Student: The target is a ferredoxin, an iron-sulfur electron carrier, from Thermoactinomycetaceae. Its sequence is: MSKVQVMCDGTLFQYEATEGSNFLLEAISESIPIPFKCTKGNCAKCYVKITSGGDHLSEPTEREYHHIGEEGLAEGNRLACQCFVYGDVEAVIEPR

The starting antibody Fv is: VH: QVQLVQSGAEVKKPGSSVKVSCKASGYGAIKYAIHWVRQAPGQGLEWMGWIIIKTGVTQYNEKFKGRVTITADKSTSTAYMELSSLRSEDTAVYYCARQDGQRDYWGQGTTVTVSS VL: DIQMTQSPSSLSASVGDRVTITCKASQNIGNNLAWYQQKPGKAPKSLISSASRLQSGVPSRFSGSGSGTDFTLTISSLQPEDFATYFCQQFDVFSPTFGQGTKVEIK

This is the structural model for those sequences.
């Protein structure tokens, strides 16, 4: 189990995630108000800023490179729907 | 022990609907996404959608838009998949599955046969 | 949607053979790729997650490699119980997709 800490709209969520679990699905199950909206072929609403443990997440995907860019990825920006958790992580989510 | 148990086989006529159940038990029964996946005879696997029973949040494959409805009953830890306007190409084995990153759990499958 | 293309669609092999199956994604998926084994009349069974992570209870003759778009499943010395169909899967939450499968048959 990995320890996950998410700050969203001034609320701190702390939970344990099964290794290899999807970040977005875990957040939804924990009732974190993470924005997401999927339309055909293009979903880019689940932005998350990783503040600690970014190397504990799965590798960036083509969708992340497309929507965030290499520089944004280097700054810790990710798409929660593309992230799988393999270790302790701390993140900030902008509510919408 | 994590277990997914599905309802029994069904024979349906074209134009009708089928509703398959998937009862989840064990650790995380309502917490993790339950996926619906089908496999036509001699074919590969095709994802239909998922639901998180705990929150009722769903996602669908756009291919089945307007024909598939995934629901859940939290009190019985059961997910349902209903497919309407059935056609012969909907003949398949329908699976529910949970993938929590460390392990995957699959129901035994429900054979749905659509024939005139 | 991300297309997963497996190669070959089928192959014949003998016990003891080294078998290699490839899976190609239509776009970069990082290492978000799993391999499954399916025998007739049964649900799929996970072999490999995260492109190369061997699942518990899976024999060490199975291995996975690759990242980005090109992935490989290798069975180093085929055993009688390994004759089955093998699938890859990518894990996009909004559109998970599977390869079409590779049937491994007795020669």

Where does it sit?

Tutor: It covers a hydrophobic patch around Leu24, Leu25, Ile28 and Phe36, and reaches Glu62, Arg63, Phe84 and Tyr86. Structures and binding effects here are computed predictions, not experimental measurements. Binder residues carry VH or VL, unprefixed residues are the target's, and numbering is sequential along each chain.

Student: What does VL F91L do in the first trial?

Tutor: The modelled interaction gets stronger, so the change is kept. Leucine rests against Phe84 as the ring did, while VL Asn31 gains a hydrogen bond to Glu59, and VL Asn32 bonds to Ser58 and Gln82. The smaller side chain may let neighbouring CDR-L1 settle closer.

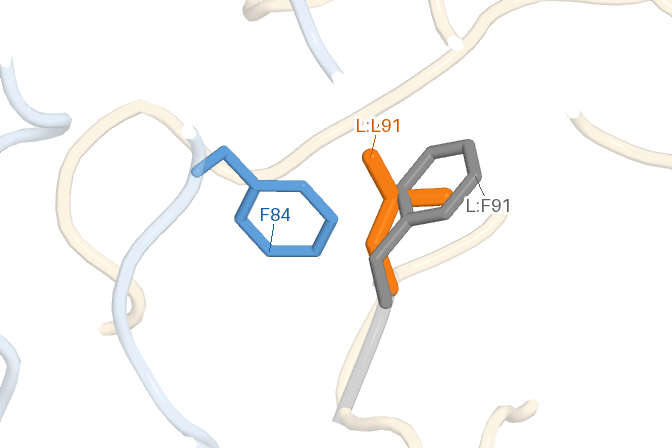
VL F91L beside Phe84, with the old side chain gray, the new one orange and the target's residues blue. Throughout, dashed lines are the polar contacts of just the one model drawn; the discussion ignores those that don't recur across predictions.

Student: What about VH K31H with VH G101F?

Tutor: That is a large predicted loss. VH Lys31 formed salt bridges with Glu26 and Glu30, and VH Gly101 grazed the loop around Gly20. Neither replacement holds a steady contact, and the binder shifts. Lost charge or added bulk could be responsible.

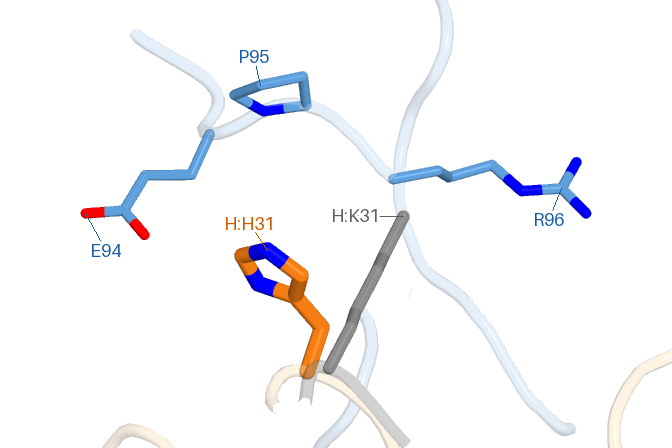
VH K31H with Glu94, Pro95 and Arg96, the old binder laid onto the new pose.

Student: And VH G101N with VL S95Y?

Tutor: They are predicted to weaken binding relative to the running best. The asparagine adds hydrogen bonds to Gly20 and Tyr86, while the tyrosine, like the serine, only brushes the target. However, VH Tyr32 and VH Gln102 lose contacts with Thr18, which may help outweigh the additions.

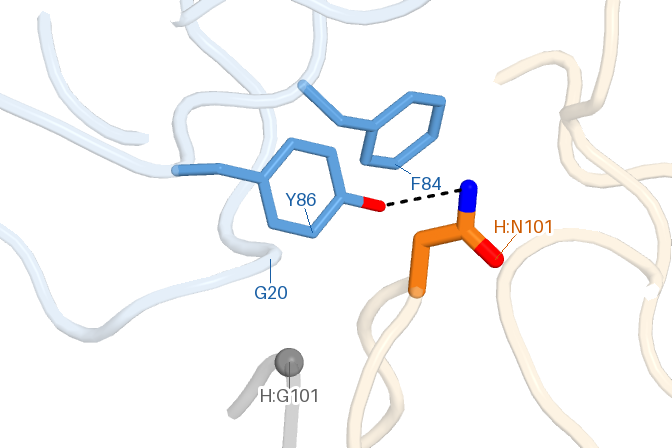
VH G101N with Gly20, Phe84 and Tyr86, the old binder laid onto the new pose.

Student: How do VL N28T and VL F94D fare?

Tutor: The modelled interaction gets much weaker. Threonine preserves the backbone bonding to Glu62. VL Phe94 lay against Leu24, Phe36, Cys38, Gly41 and Cys81, whereas aspartate just bonds to the Gly41 backbone. A charge in this largely nonpolar pocket is probably costly, though the trial does not isolate it.

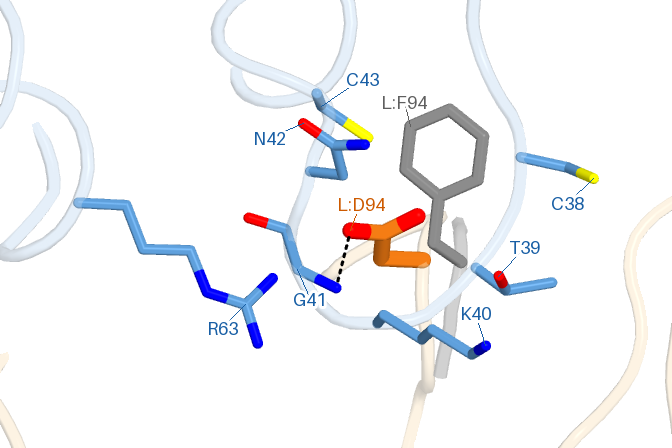
VL F94D near Cys38, Gly41, Cys43 and Arg63.

Student: What comes of VL N28E plus VL S50A?

Tutor: A predicted loss. Alanine still touches Tyr86 but lacks the hydroxyl that hydrogen-bonded to it. Glutamate retains the backbone bonding to Glu62 while bringing like charges together. Either could matter.

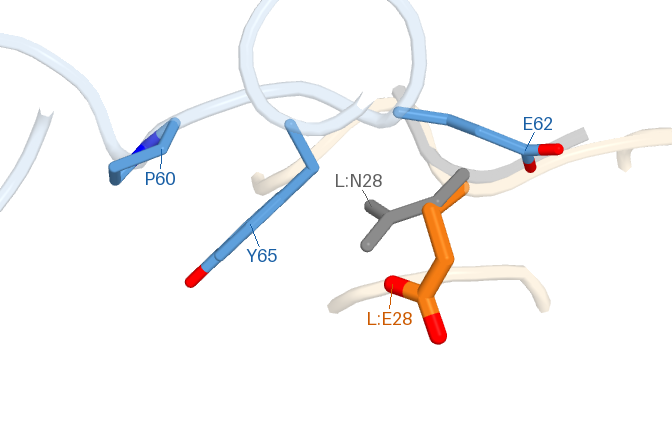
VL N28E near Pro60, Glu62 and Tyr65.

Student: And VL N31R alone?

Tutor: It is predicted to weaken binding greatly. Arginine forms a salt bridge with Glu59, but the asparagine's hydrogen bond to that residue's backbone disappears, as does the bond from VL Asn32 to Ser58. Short, well-placed polar groups seem to suit this loop better than a long charged one.

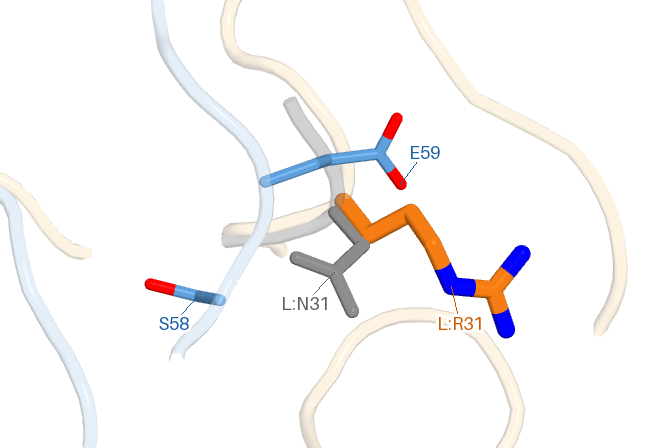
VL N31R beside Ser58 and Glu59.

Student: What happens with VH G101Q and VH Q102T?

Tutor: A large predicted loss follows. The new glutamine bonds to Gly20 and Tyr86, where glycine made little contact. Threonine trades packing against Thr18 for Gly20 and bonds to the Glu19 backbone. These richer contacts do not explain the result.

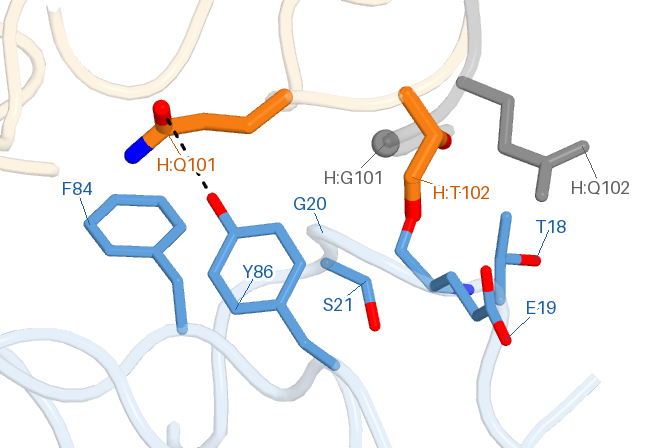
VH G101Q and VH Q102T with Thr18, Glu19, Gly20, Phe84 and Tyr86.

Student: How about VH Q99E with VL V93P?

Tutor: This is a predicted gain, and both join the running best. Neither glutamine nor glutamate steadily touches the target, and proline meets Asn22, Leu25 and Cys81 just as valine did. Proline might stiffen CDR-L3 usefully, but the contacts cannot say which change helps.

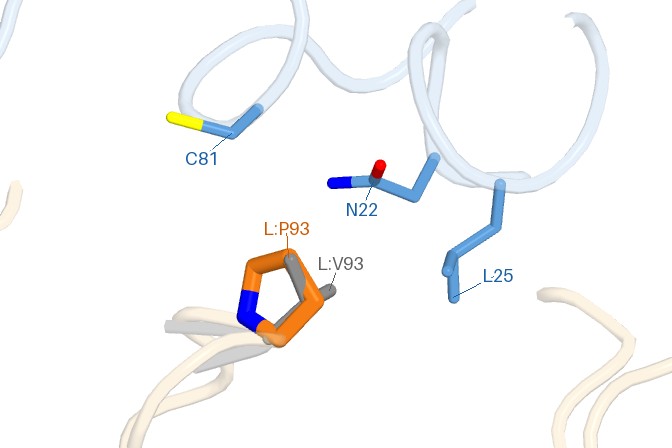
VL V93P with Asn22, Leu25 and Cys81.

Student: What do VL N28S and VL I29Y do?

Tutor: They make the modelled interaction much weaker. Tyrosine bonds to Cys81 and Gln82, where isoleucine only grazed Thr61. But serine loses the backbone bonds to Glu62, and VL Asn31 loses its bond to Glu59, suggesting that CDR-L1 is displaced.

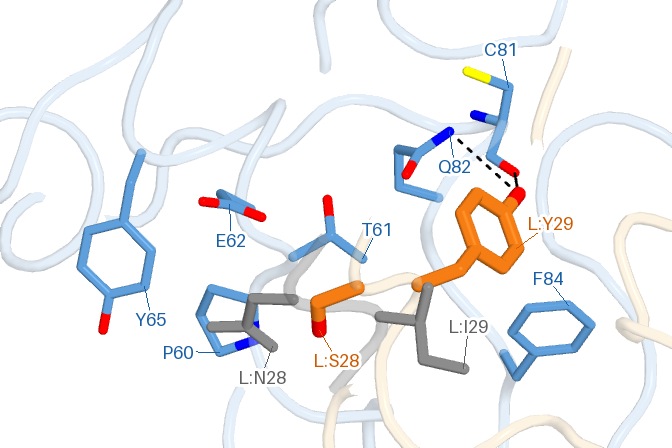
VL N28S and VL I29Y with Thr61, Glu62, Cys81 and Gln82.

Student: And VL N28A together with VL N32K?

Tutor: The predicted loss is large. Alanine lets go of Glu62. Lysine stays against Phe84 and reaches Tyr86, but gives up the asparagine's bonds to Ser58 and Gln82, while VL Asn31 leaves Glu59. Disruption of this polar network is the likely cost.

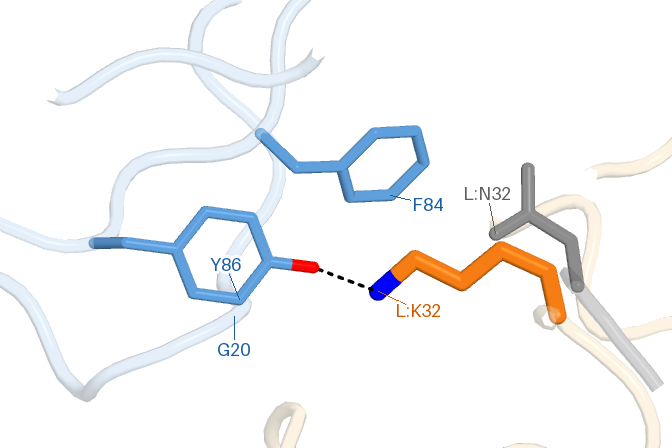
VL N32K with Gly20, Phe84 and Tyr86, the old binder laid onto the new pose.

Student: What about VL Q27L and VL N28D?

Tutor: The pair is predicted to weaken binding. Both positions keep their contacts with Glu62, so these offer no clear explanation. Repulsion between the aspartate and Glu62 is one possibility.

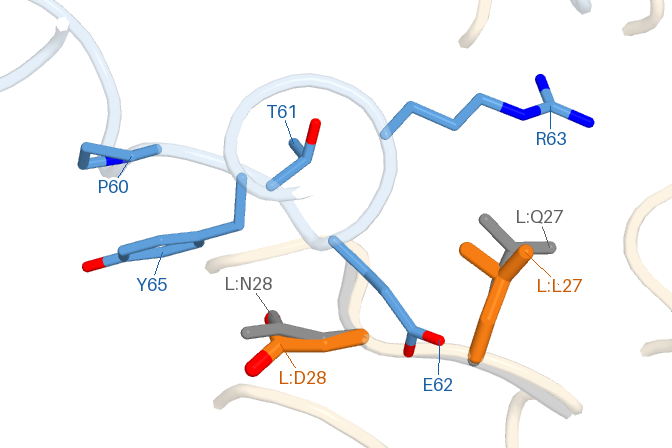
VL Q27L and VL N28D near Thr61, Glu62 and Arg63.

Student: How does the trial of VH T55V with VL F94L go?

Tutor: The modelled interaction gets stronger, and both are carried forward. Valine keeps threonine's contact with Ser29 and adds Ile28. Leucine loses Cys38 but still meets Leu24, Phe36 and Cys81. Elsewhere, VH Ala33 and VH Glu99 reach Leu25, and the VH Thr58 backbone bonds to Lys37. Together the changes may seat the binder more snugly on the hydrophobic patch.

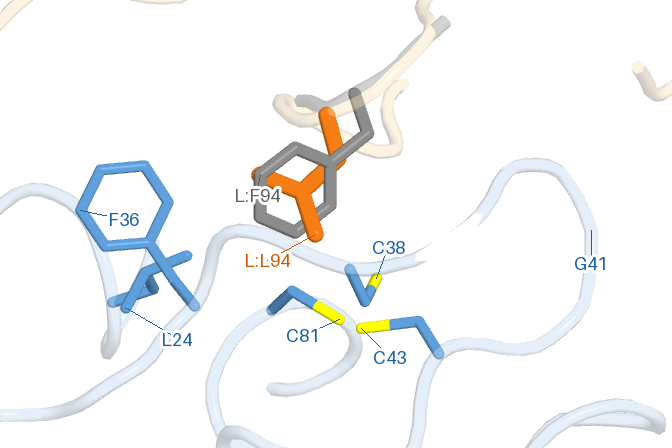
VL F94L among Leu24, Phe36, Cys38 and Cys81.

Student: What does VL I29Y do by itself?

Tutor: It brings a predicted loss. Tyrosine only skims Thr61, as isoleucine did, while VL Gln27 stops packing against Glu62, VL Asn31 against Glu59, and VH Glu99 against Leu25. The larger ring may unsettle its surroundings.

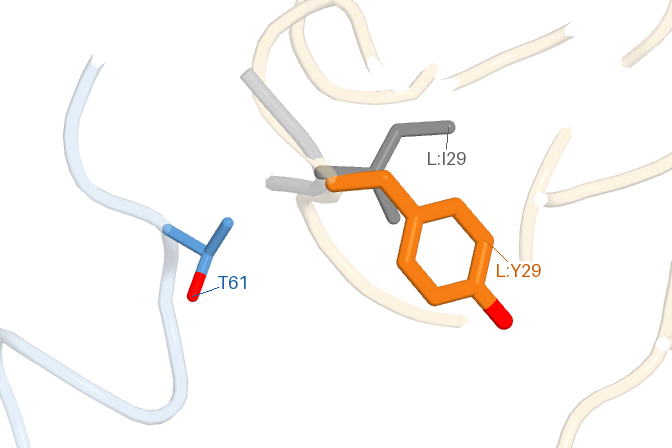
VL I29Y beside Thr61.

Student: And VL P93E with VL L94F?

Tutor: Binding is predicted to weaken sharply. The old pair covered Asn22, Leu24, Leu25, Phe36 and Cys81, but the variant cannot be placed reliably, so its contacts are unknown. Phenylalanine was accommodated earlier, which makes glutamate near Leu25 the likelier culprit, though that is an inference.

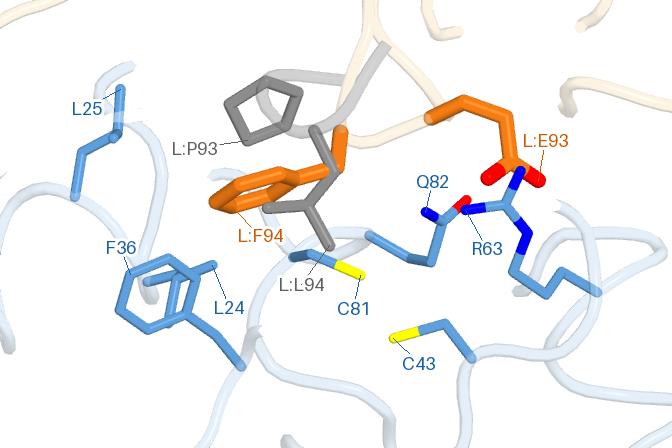
VL P93E and VL L94F with Leu24, Leu25, Phe36 and Cys81, the variant laid onto the earlier design's pose.

Student: What follows from VH G101L and VL N28D?

Tutor: The modelled interaction gets weaker. Leucine leans on Glu19, which glycine hardly reached, and aspartate keeps the bonds to Glu62. Yet VH Ala33 and VH Glu99 part from Leu25, and VL Asn31 from Glu59. Bulk, charge or both may be at fault.

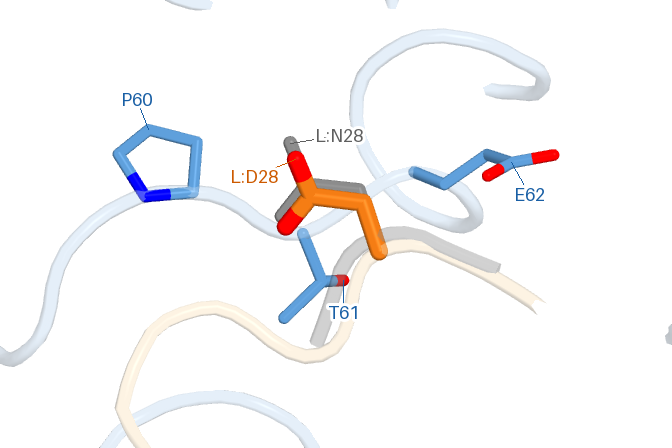
VL N28D near Pro60, Thr61 and Glu62.

Student: And VH K31T with VL D92E?

Tutor: That gives a large predicted loss. Threonine keeps lysine's backbone bond to Ser29. Glutamate retains the salt bridge with Arg63 but loses aspartate's bond to Gln82, and the contacts of VH Thr58 with Lys37 and VL Arg53 with Tyr86 vanish. The longer acid may fit poorly, or the lost positive charge may matter.

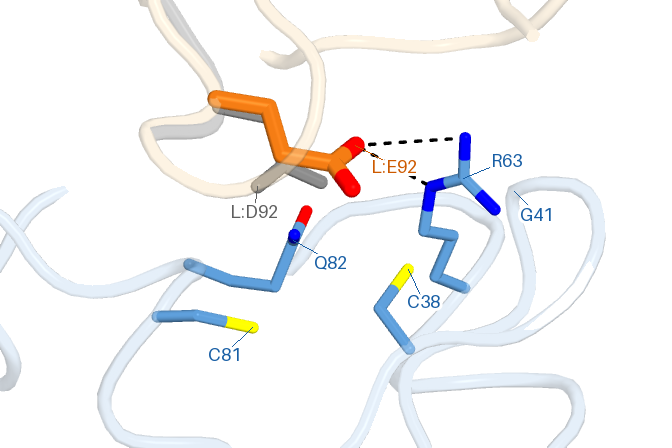
VL D92E near Arg63, Cys81 and Gln82.

Student: Which design is best overall?

Tutor: The one carrying VH T55V, VH Q99E, VL F91L, VL V93P and VL F94L, a large predicted gain over the start with a confidently modelled interface. Its sequence is: VH: QVQLVQSGAEVKKPGSSVKVSCKASGYGAIKYAIHWVRQAPGQGLEWMGWIIIKVGVTQYNEKFKGRVTITADKSTSTAYMELSSLRSEDTAVYYCAREDGQRDYWGQGTTVTVSS VL: DIQMTQSPSSLSASVGDRVTITCKASQNIGNNLAWYQQKPGKAPKSLISSASRLQSGVPSRFSGSGSGTDFTLTISSLQPEDFATYFCQQLDPLSPTFGQGTKVEIK

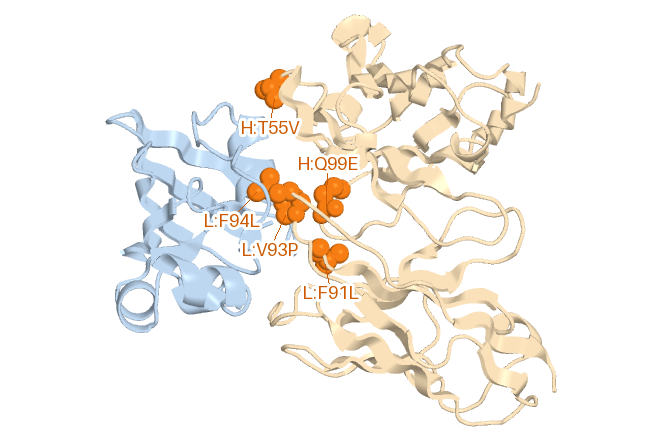
The whole final complex, with the target pale blue, the binder pale orange and side chains that differ from the start as orange spheres.

Student: What does this target want from a binder?

Tutor: The predictions favor nonpolar cover at the centre: VH Trp50, VH Ile52, VH Val55 and VH Val57 across Leu25, Ile28 and Phe36, with VL Pro93 and VL Leu94 around Cys81. Against Phe84 they prefer VL Leu91 to phenylalanine, the only gain traced to a single change.

Around that patch they favor short polar side chains: VL Asn28 bonding through its backbone to Glu62, VL Asn31 beside Glu59, VL Asn32 at Ser58 and Gln82, VL Ser50 at Tyr86, and VL Asp92 linking Arg63 and Gln82.

They argue against arginine at VL position 31 and tyrosine at VL position 29. Less certainly, since the changes came in pairs, they disfavor acids at VL positions 28, 93 and 94, replacing VH Lys31, and enlarging VH Gly101. In these models, an added hydrogen bond or salt bridge seldom pays when existing contacts are lost.